Our target is a methylated-DNA–protein-cysteine S-methyltransferase from a Calditrichota bacterium, an enzyme family that repairs DNA by moving alkyl groups from damaged bases onto one of its own cysteines. The chain may be a single domain of the full protein.

Target sequence: MAGCTENFWVTECKKQLREYFSGERKQFELPLRPSGTAFQRRVWQLLQTIPCGQTTTYGKIAEELGDKKVVRAVGQANGSNPIAIIIPCHRVIGKNDMLIGYGGGLWRKEWLLRHEGYLLI

The site combines helices and loops. One helix offers W9, V10, C13, K14, L17, R18 and F21: a greasy strip edged with positive charge. Another offers W107, R108, W111 and L112. Between them run loops with P31 to P34, N81 to I86, and Y102 to G104. What would you set against such a surface?

The binder we start from is a 71-residue helical minibinder.

Starting design: QMSLAEQIRIFIEINLLSKGFKNFASRLSKEKKKAYKKLRKAAKKKDKNGEDMEELLDELLELIADFIAPQ

Co-folded model of the target and the binder:
């Protein structure tokens, strides 16, 4: 029991990260259970439905939650993501393809979107 | 183009060193908070010295294992 398979999912996560960065993996297949408020967890679950190479908007996520008035709170929950890249908060942008912001800096958000094939430049 | 090692560095920088993602540490156990602070120190030192951060990936993933493993 102890020390036998205790890091299977950590090892799997590392494998999937290497595959993602190499371009071989487009979707993480991990049993994610991040701690957070109920609202945060709902936002983070919606983020995981955004395909690699695609984006959505903060407003569309608010609509999916059933309340267009929570757009700012969606942005805050998006920025409180405890596992960047694996939970793809970088795939949420503003209207008219405006990147808006990213906790890791806009150049990294641009890099990720270019890596995924959404941005060409 | 970045090498694979540099791409993994981006993951560590975003999740461990960036201001916008630091707050997940408040959700860690007391023991893991101490490990997090130690890991951040090591990462800051390697960043300052231009050193490879790949060896820190295992430590980071073990630190957040509760978020990526079923119980």

Structures and binding effects alike are computed estimates, and no experiment has tested them. Each mutant is compared with the current lead, which at first is the starting design.

Briefly: N to S at position 23 and binding? This binder residue sits in helix 2, where N23 only grazes the target's S80.

Result: No effect, as predicted by the model; the current lead stays. S23 now packs against S80 and its side chain hydrogen-bonds to the backbone there. One small polar contact probably adds little by itself.

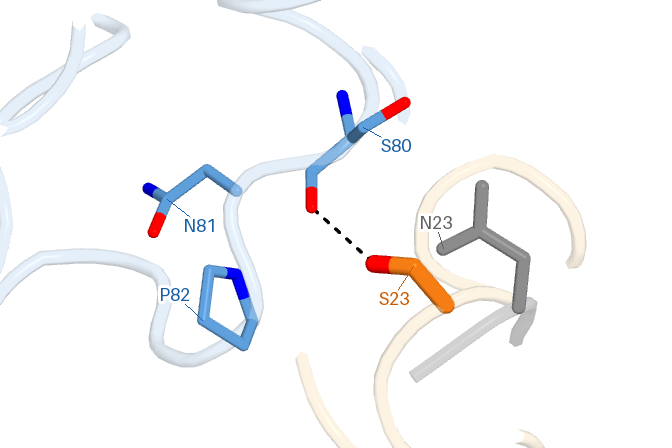
N to S at position 23, old side chain gray, new one orange, with target residues S80, N81 and P82 in blue. Here and below, any dashes link polar atoms that lie close in one sampled model; the discussion ignores those that don't recur across predictions.

Describe the predicted binding consequence of the L to E variant at position 61. L61 lies in the binder's helix 4 and packs against the target's V10, C13, K14 and L17.

Result: Decline. The current lead is unchanged. E61 keeps C13, K14 and L17 and hydrogen-bonds to K14's backbone, but loses V10. A likely reason is that a charged group sits poorly among nonpolar neighbors, even with a lysine close by.

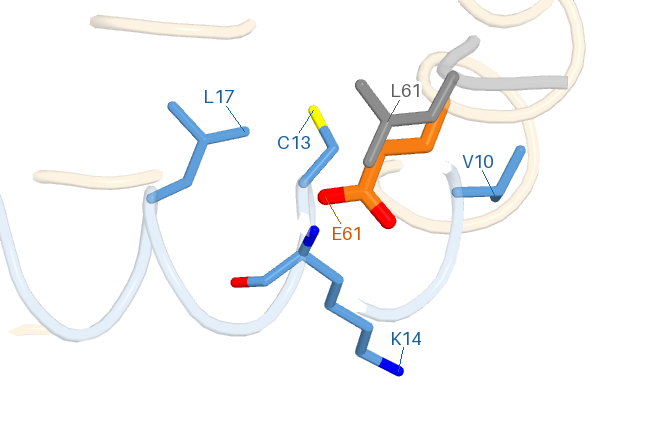
L to E at position 61, with target residues V10, C13, K14 and L17.

Predict the direction in which F to M at position 11 shifts affinity for the target. F11, in helix 1, packs against the target's L17, F21, I85 and I86.

Result: Neither direction; affinity is likely unchanged, and the lead holds. M11 touches L17, F21, I83 and I85, so one isoleucine is exchanged for another. Methionine is also large and nonpolar, which probably suits this greasy patch about as well.

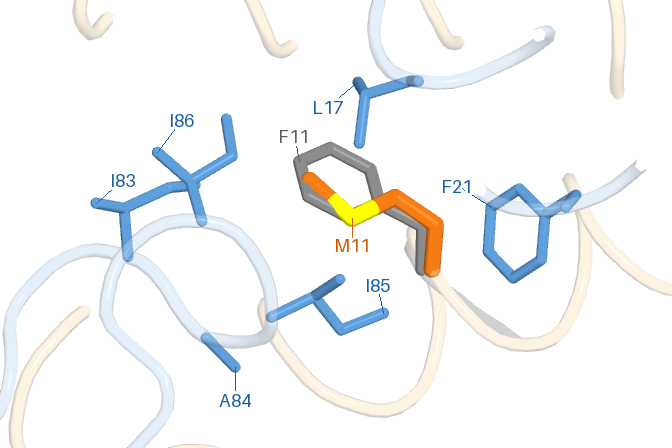
F to M at position 11, with target residues L17, F21, I83, A84, I85 and I86.

Briefly: I to R at position 68 and binding? I68 is near the end of helix 4 and packs against the target's C13.

Result: No effect expected; the current lead stays in place. R68 finds no steady partner on the target. The lost contact was a single one, so it may have been worth little.

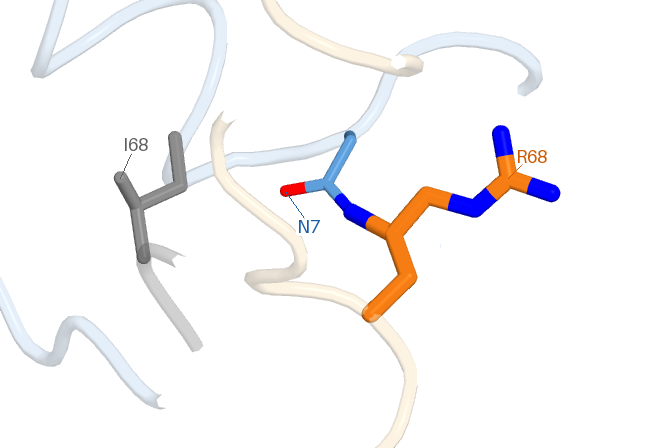
I to R at position 68, the old binder laid onto the new pose, with target residue N7.

Describe the predicted binding consequence of the I to L variant at position 14. I14, in helix 1, packs against the target's A84, Y102 and R108.

Result: None. The lead remains as it was. L14 keeps all three neighbors and adds I85 and G104. The two side chains match in size and polarity, which probably explains the tie.

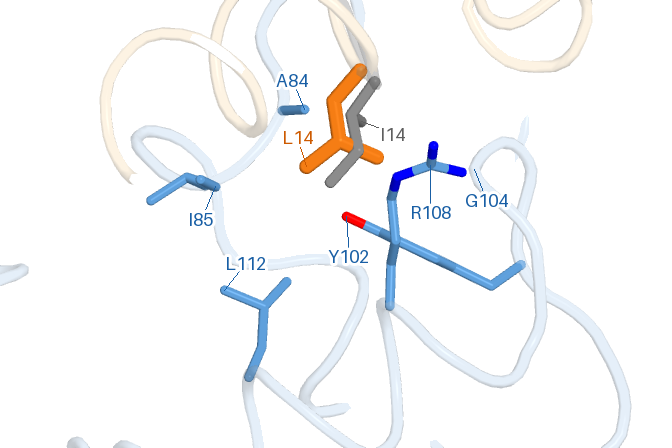
I to L at position 14, with target residues A84, I85, Y102, G104, R108 and L112.

Predict the direction in which L to W at position 61 shifts affinity for the target. This is the helix 4 leucine again, set among the target's V10, C13, K14 and L17.

Result: Downward; affinity likely drops, and the current lead stays. W61 still touches all four residues, so its own contacts do not explain the decline. Its bulk may crowd the surroundings: the binder's L4, Q7 and L57 lose their contacts with the target's F21, W111 and K14 respectively.

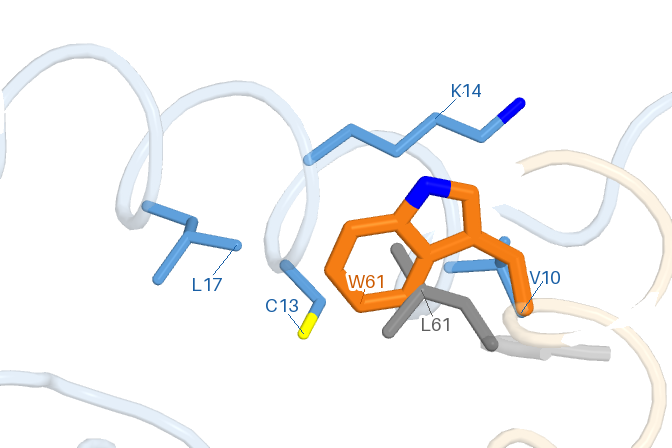
L to W at position 61, with target residues V10, C13, K14 and L17.

Briefly: F to V at position 21 together with D to N at position 58, and binding? The binder's F21, in helix 2, just brushes the target's N81. D58, in helix 4, packs against the target's K14 and forms a salt bridge with it.

Result: No effect predicted for the pair, and the lead is kept. V21 has no steady contact, while N58 hydrogen-bonds to K14. That bond may partly stand in for the lost charge pair, though the two mutations cannot be judged separately.

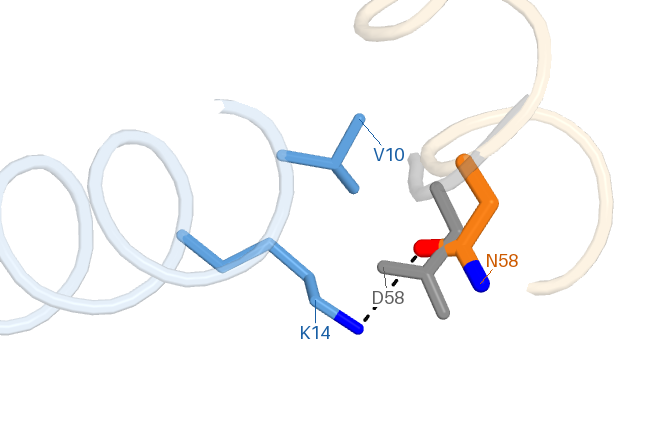
D to N at position 58, with target residues V10 and K14.

Describe the predicted binding consequence of the R to S variant at position 27. R27, in helix 2, hydrogen-bonds to the target's Q40.

Result: None. The current lead does not change. S27 is too short to do the same and only skims the target's S35. A lone polar contact often gains little over water, which may be why its loss goes unnoticed.

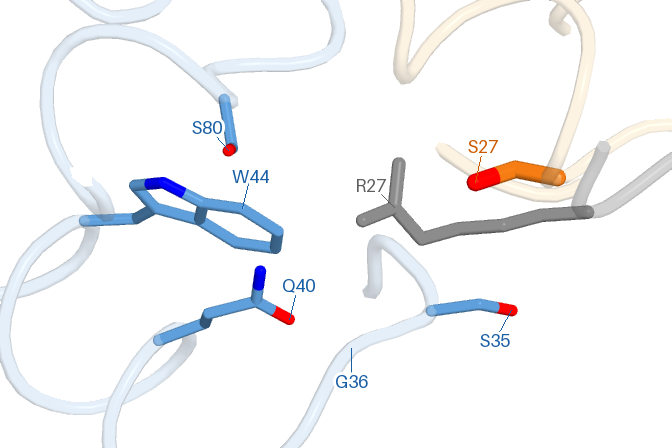
R to S at position 27, with target residues S35, G36, Q40, W44 and S80.

Predict the direction in which E to D at position 13 shifts affinity for the target. E13, in helix 1, packs against the target's R108 and makes a salt bridge with it.

Result: Neither direction; affinity is likely unchanged, so the lead stands. D13 holds the salt bridge but gives up the packing. Keeping the negative charge opposite an arginine is probably what matters most in this swap.

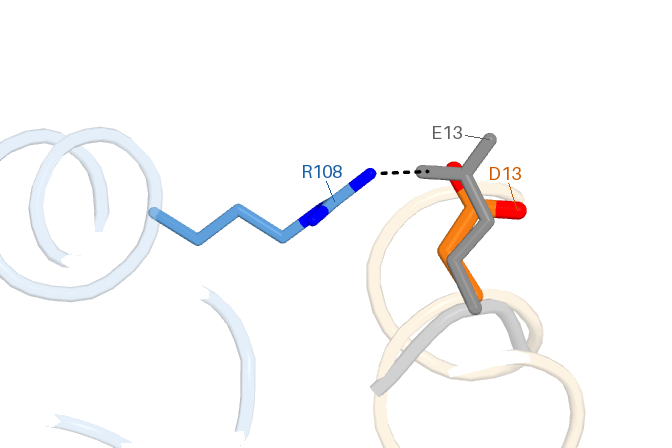
E to D at position 13, with target residue R108.

Briefly: L to I at position 4 and binding? L4, at the start of helix 1, packs against the target's F21.

Result: No effect, by the model's estimate; the current lead remains. I4 leans on the target's R18 instead. The side chains are equal in size and both nonpolar, so one contact likely substitutes for the other.

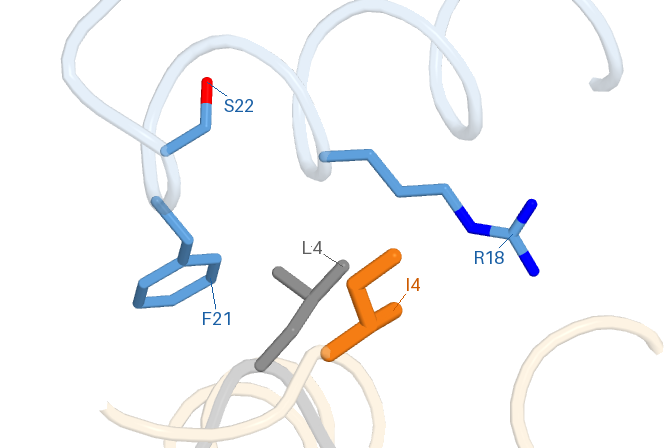
L to I at position 4, with target residues R18, F21 and S22.

Describe the predicted binding consequence of the I to K variant at position 68. I68 is still the residue packed against the target's C13.

Result: None. The lead is not replaced. K68 packs against the target's P31 and R33 and forms a backbone-to-backbone hydrogen bond with P31. Next door, the binder's F67 loses its backbone bond with R33 and its packing on P34 and I83, while D66 gains a backbone bond with R33. These gains and losses may roughly cancel.

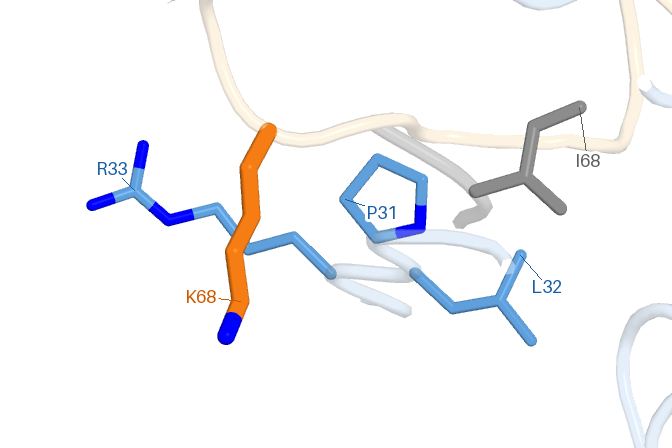
I to K at position 68, the old binder laid onto the new pose, with target residues P31, L32 and R33.

Predict the direction in which L to A at position 61 shifts affinity for the target. The leucine being trimmed touches the target's V10, C13, K14 and L17.

Result: Neither direction; affinity is likely unchanged, and the current lead stays. A61 reaches only C13 and K14. Yet it is still nonpolar and brings no excess bulk, and the binder's F24 and E62 pick up contacts with I83 and V10, which may soften the loss.

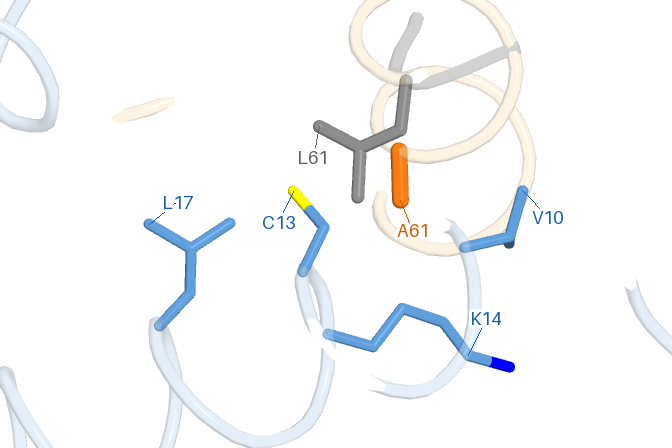
L to A at position 61, with target residues V10, C13, K14 and L17.

Briefly: F to I at position 67 and binding? F67, in helix 4, shares a backbone-to-backbone hydrogen bond with the target's R33 and packs against P34, P82 and I83.

Result: Improves it, the model predicts, and this mutant becomes the current lead. I67 keeps the backbone bond, P34 and P82, but loses I83. The contacts therefore do not explain the gain; a smaller nonpolar side chain may simply fit more easily here.

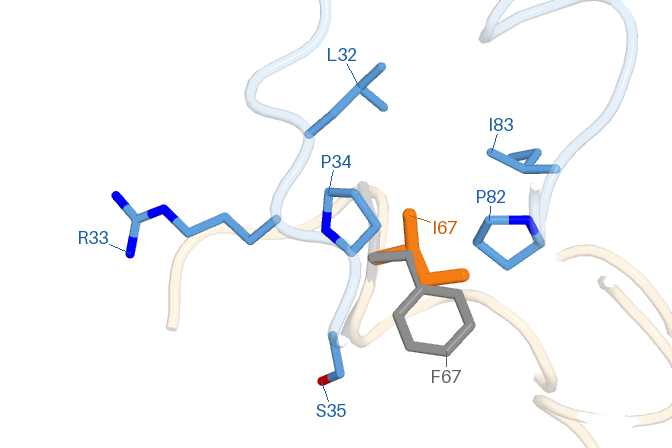
F to I at position 67, with target residues L32, R33, P34, S35, P82 and I83.

Describe the predicted binding consequence of the Q to L variant at position 7, now with I67 in the background. Q7, in helix 1, packs against the target's F21.

Result: None. The lead with I67 stays. L7 touches both F21 and W111, a sensible nonpolar match to two aromatic rings, yet no benefit is predicted. The contacts do not show why.

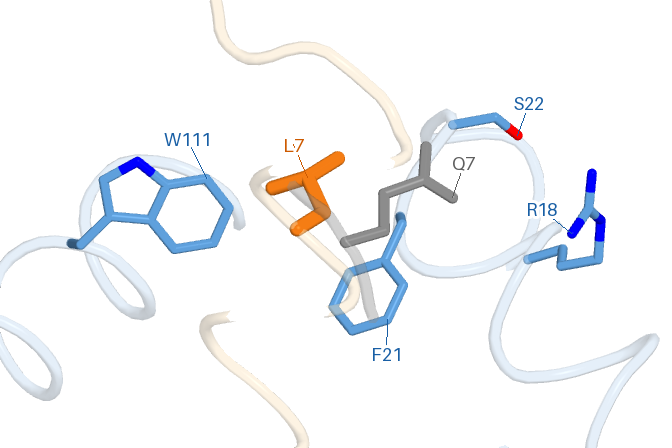
Q to L at position 7, with target residues R18, F21, S22 and W111.

Predict the direction in which Q to G at position 7, together with L to E at position 17, shifts affinity for the target. Q7 packs against the target's F21; the binder's L17, near the end of helix 1, packs against the target's G104.

Result: Upward; affinity likely rises, and the double mutant becomes the current lead. Both new residues make only glancing contact, G7 with F21 and W111, E17 with G103. Meanwhile the binder's E6 packs against W111 and hydrogen-bonds to it, and I10 reaches W107. Losing the side chain at position 7 may make room for E6, but the mutations came together and neither can claim the gain.

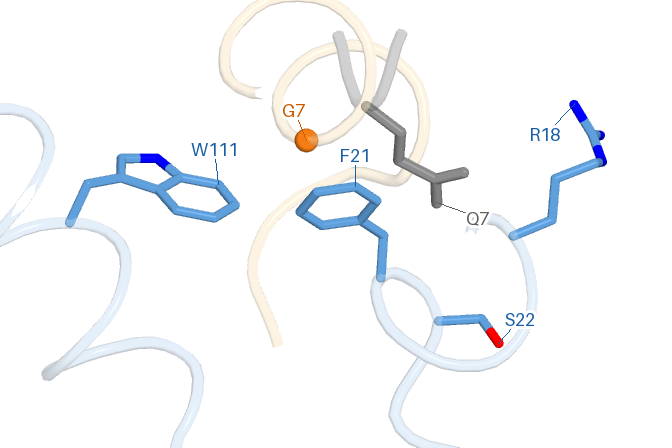
Q to G at position 7, with target residues R18, F21, S22 and W111.

Briefly: E to M at position 13 plus I to S at position 14, and binding? E13 packs against the target's R108 and forms a salt bridge with it; I14 packs against Y102, R108 and L112.

Result: No effect is predicted, and the lead holds. M13 still packs against R108, and S14 packs against Y102 and hydrogen-bonds to it. The binder's D47 now forms a salt bridge with R108, which may make up for the missing glutamate.

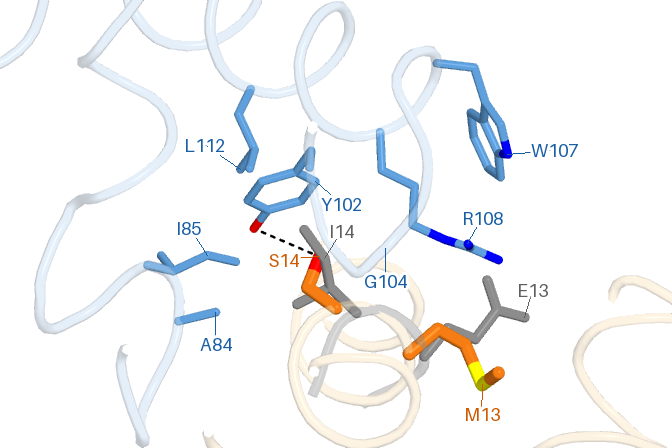
E to M at position 13 and I to S at position 14, with target residues A84, I85, Y102, G104, W107, R108 and L112.

Describe the predicted binding consequence of the variant with L to G at position 57 and L to E at position 61. Both leucines are in helix 4: L57 packs against the target's K14, L61 against C13, K14 and L17.

Result: Decline. The current lead stays. G57 touches nothing steadily, and E61 keeps only K14 and L17. The binder's E62 gains a salt bridge with K14, but E54 and D58 lose theirs with R18 and K14. Charge at position 61 also scored poorly alone, in the starting design, so it may contribute here; the share of G57 is unknown.

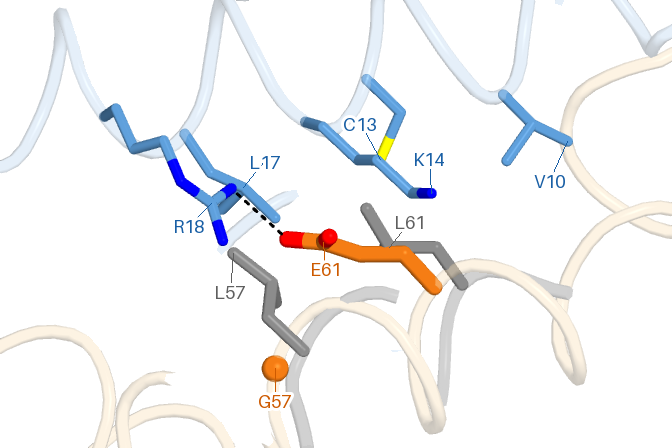
L to G at position 57 and L to E at position 61, with target residues V10, C13, K14, L17 and R18.

Predict the direction in which E to M at position 13, with K to P at position 19, shifts affinity for the target. E13 holds its salt bridge with the target's R108, and K19, in helix 2, lightly touches G79.

Result: Neither direction; affinity is likely unchanged, and the lead is retained. M13 only grazes R108, and P19 grazes G79 and G103. The salt bridge may be worth less than it looks, since charges must give up water to pair.

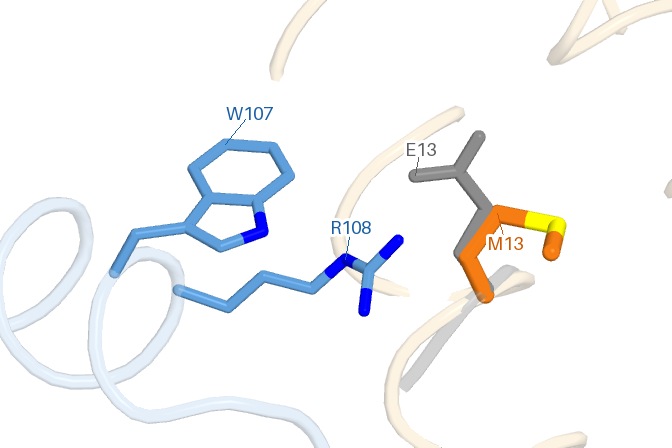
E to M at position 13, with target residues W107 and R108.

Briefly: A to S at position 5 and binding? A5, in helix 1, has no steady contact with the target.

Result: No effect predicted; the current lead stands. S5 has no steady contact either. A small change away from the interface gives the target little to notice.

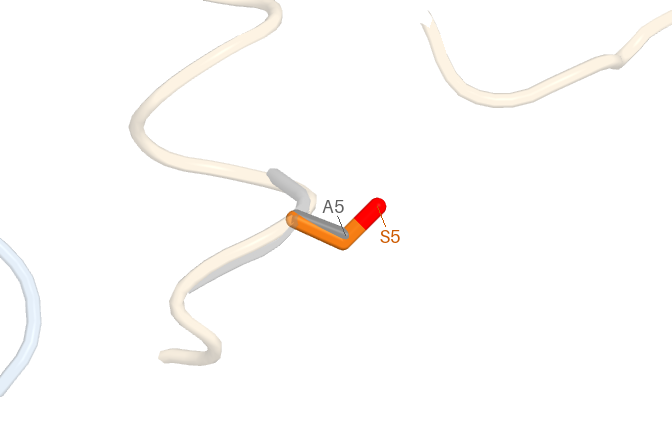
A to S at position 5, with no target residue close enough to draw.

So which design finishes as the overall best? It is the one carrying F to I at position 67, Q to G at position 7 and L to E at position 17, and its predicted binding is far better than that of the start.

Final design: QMSLAEGIRIFIEINLESKGFKNFASRLSKEKKKAYKKLRKAAKKKDKNGEDMEELLDELLELIADIIAPQ

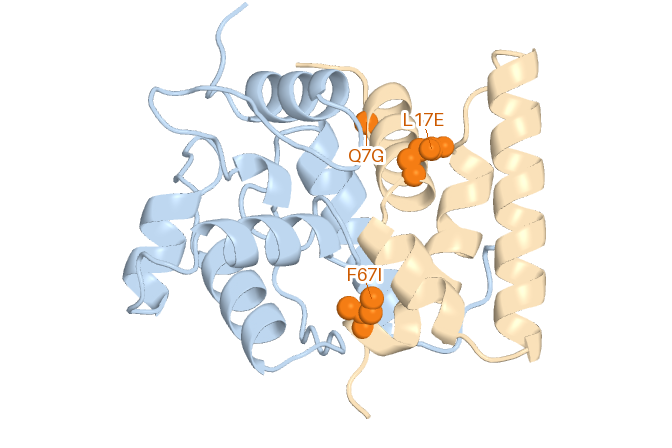
The whole final complex, target pale blue and binder pale orange, with side chains that differ from the start as orange spheres.

What, then, does this target want from a binder? The predictions favor a nonpolar core. Position 61, facing C13, K14 and L17, wants a modest nonpolar side chain: leucine serves, alanine is tolerated, and glutamate and tryptophan are best avoided. Position 11 accepts phenylalanine or methionine against L17, F21 and the loop isoleucines. Position 14 takes isoleucine or leucine; serine passes too, though only tested beside a change at 13. At position 67, isoleucine is favored over phenylalanine near P34 and P82.

Around that core, acids can answer the target's positive charges: 13 faces R108, 58 faces K14 and 54 faces R18. Yet methionine at 13 and asparagine at 58 cost nothing visible in their combinations, so no single salt bridge looks essential. Glycine at 7 with glutamate at 17 is favored as a pair, in a model where E6 meets W111; leucine at 7 brings no gain. Positions 4, 5, 23, 27 and 68 tolerate the changes tried, so they look like poor places to seek large gains. Above all, the predictions advise against putting charge or a bulky ring at position 61, and they remind us that more contacts do not always mean better predicted binding.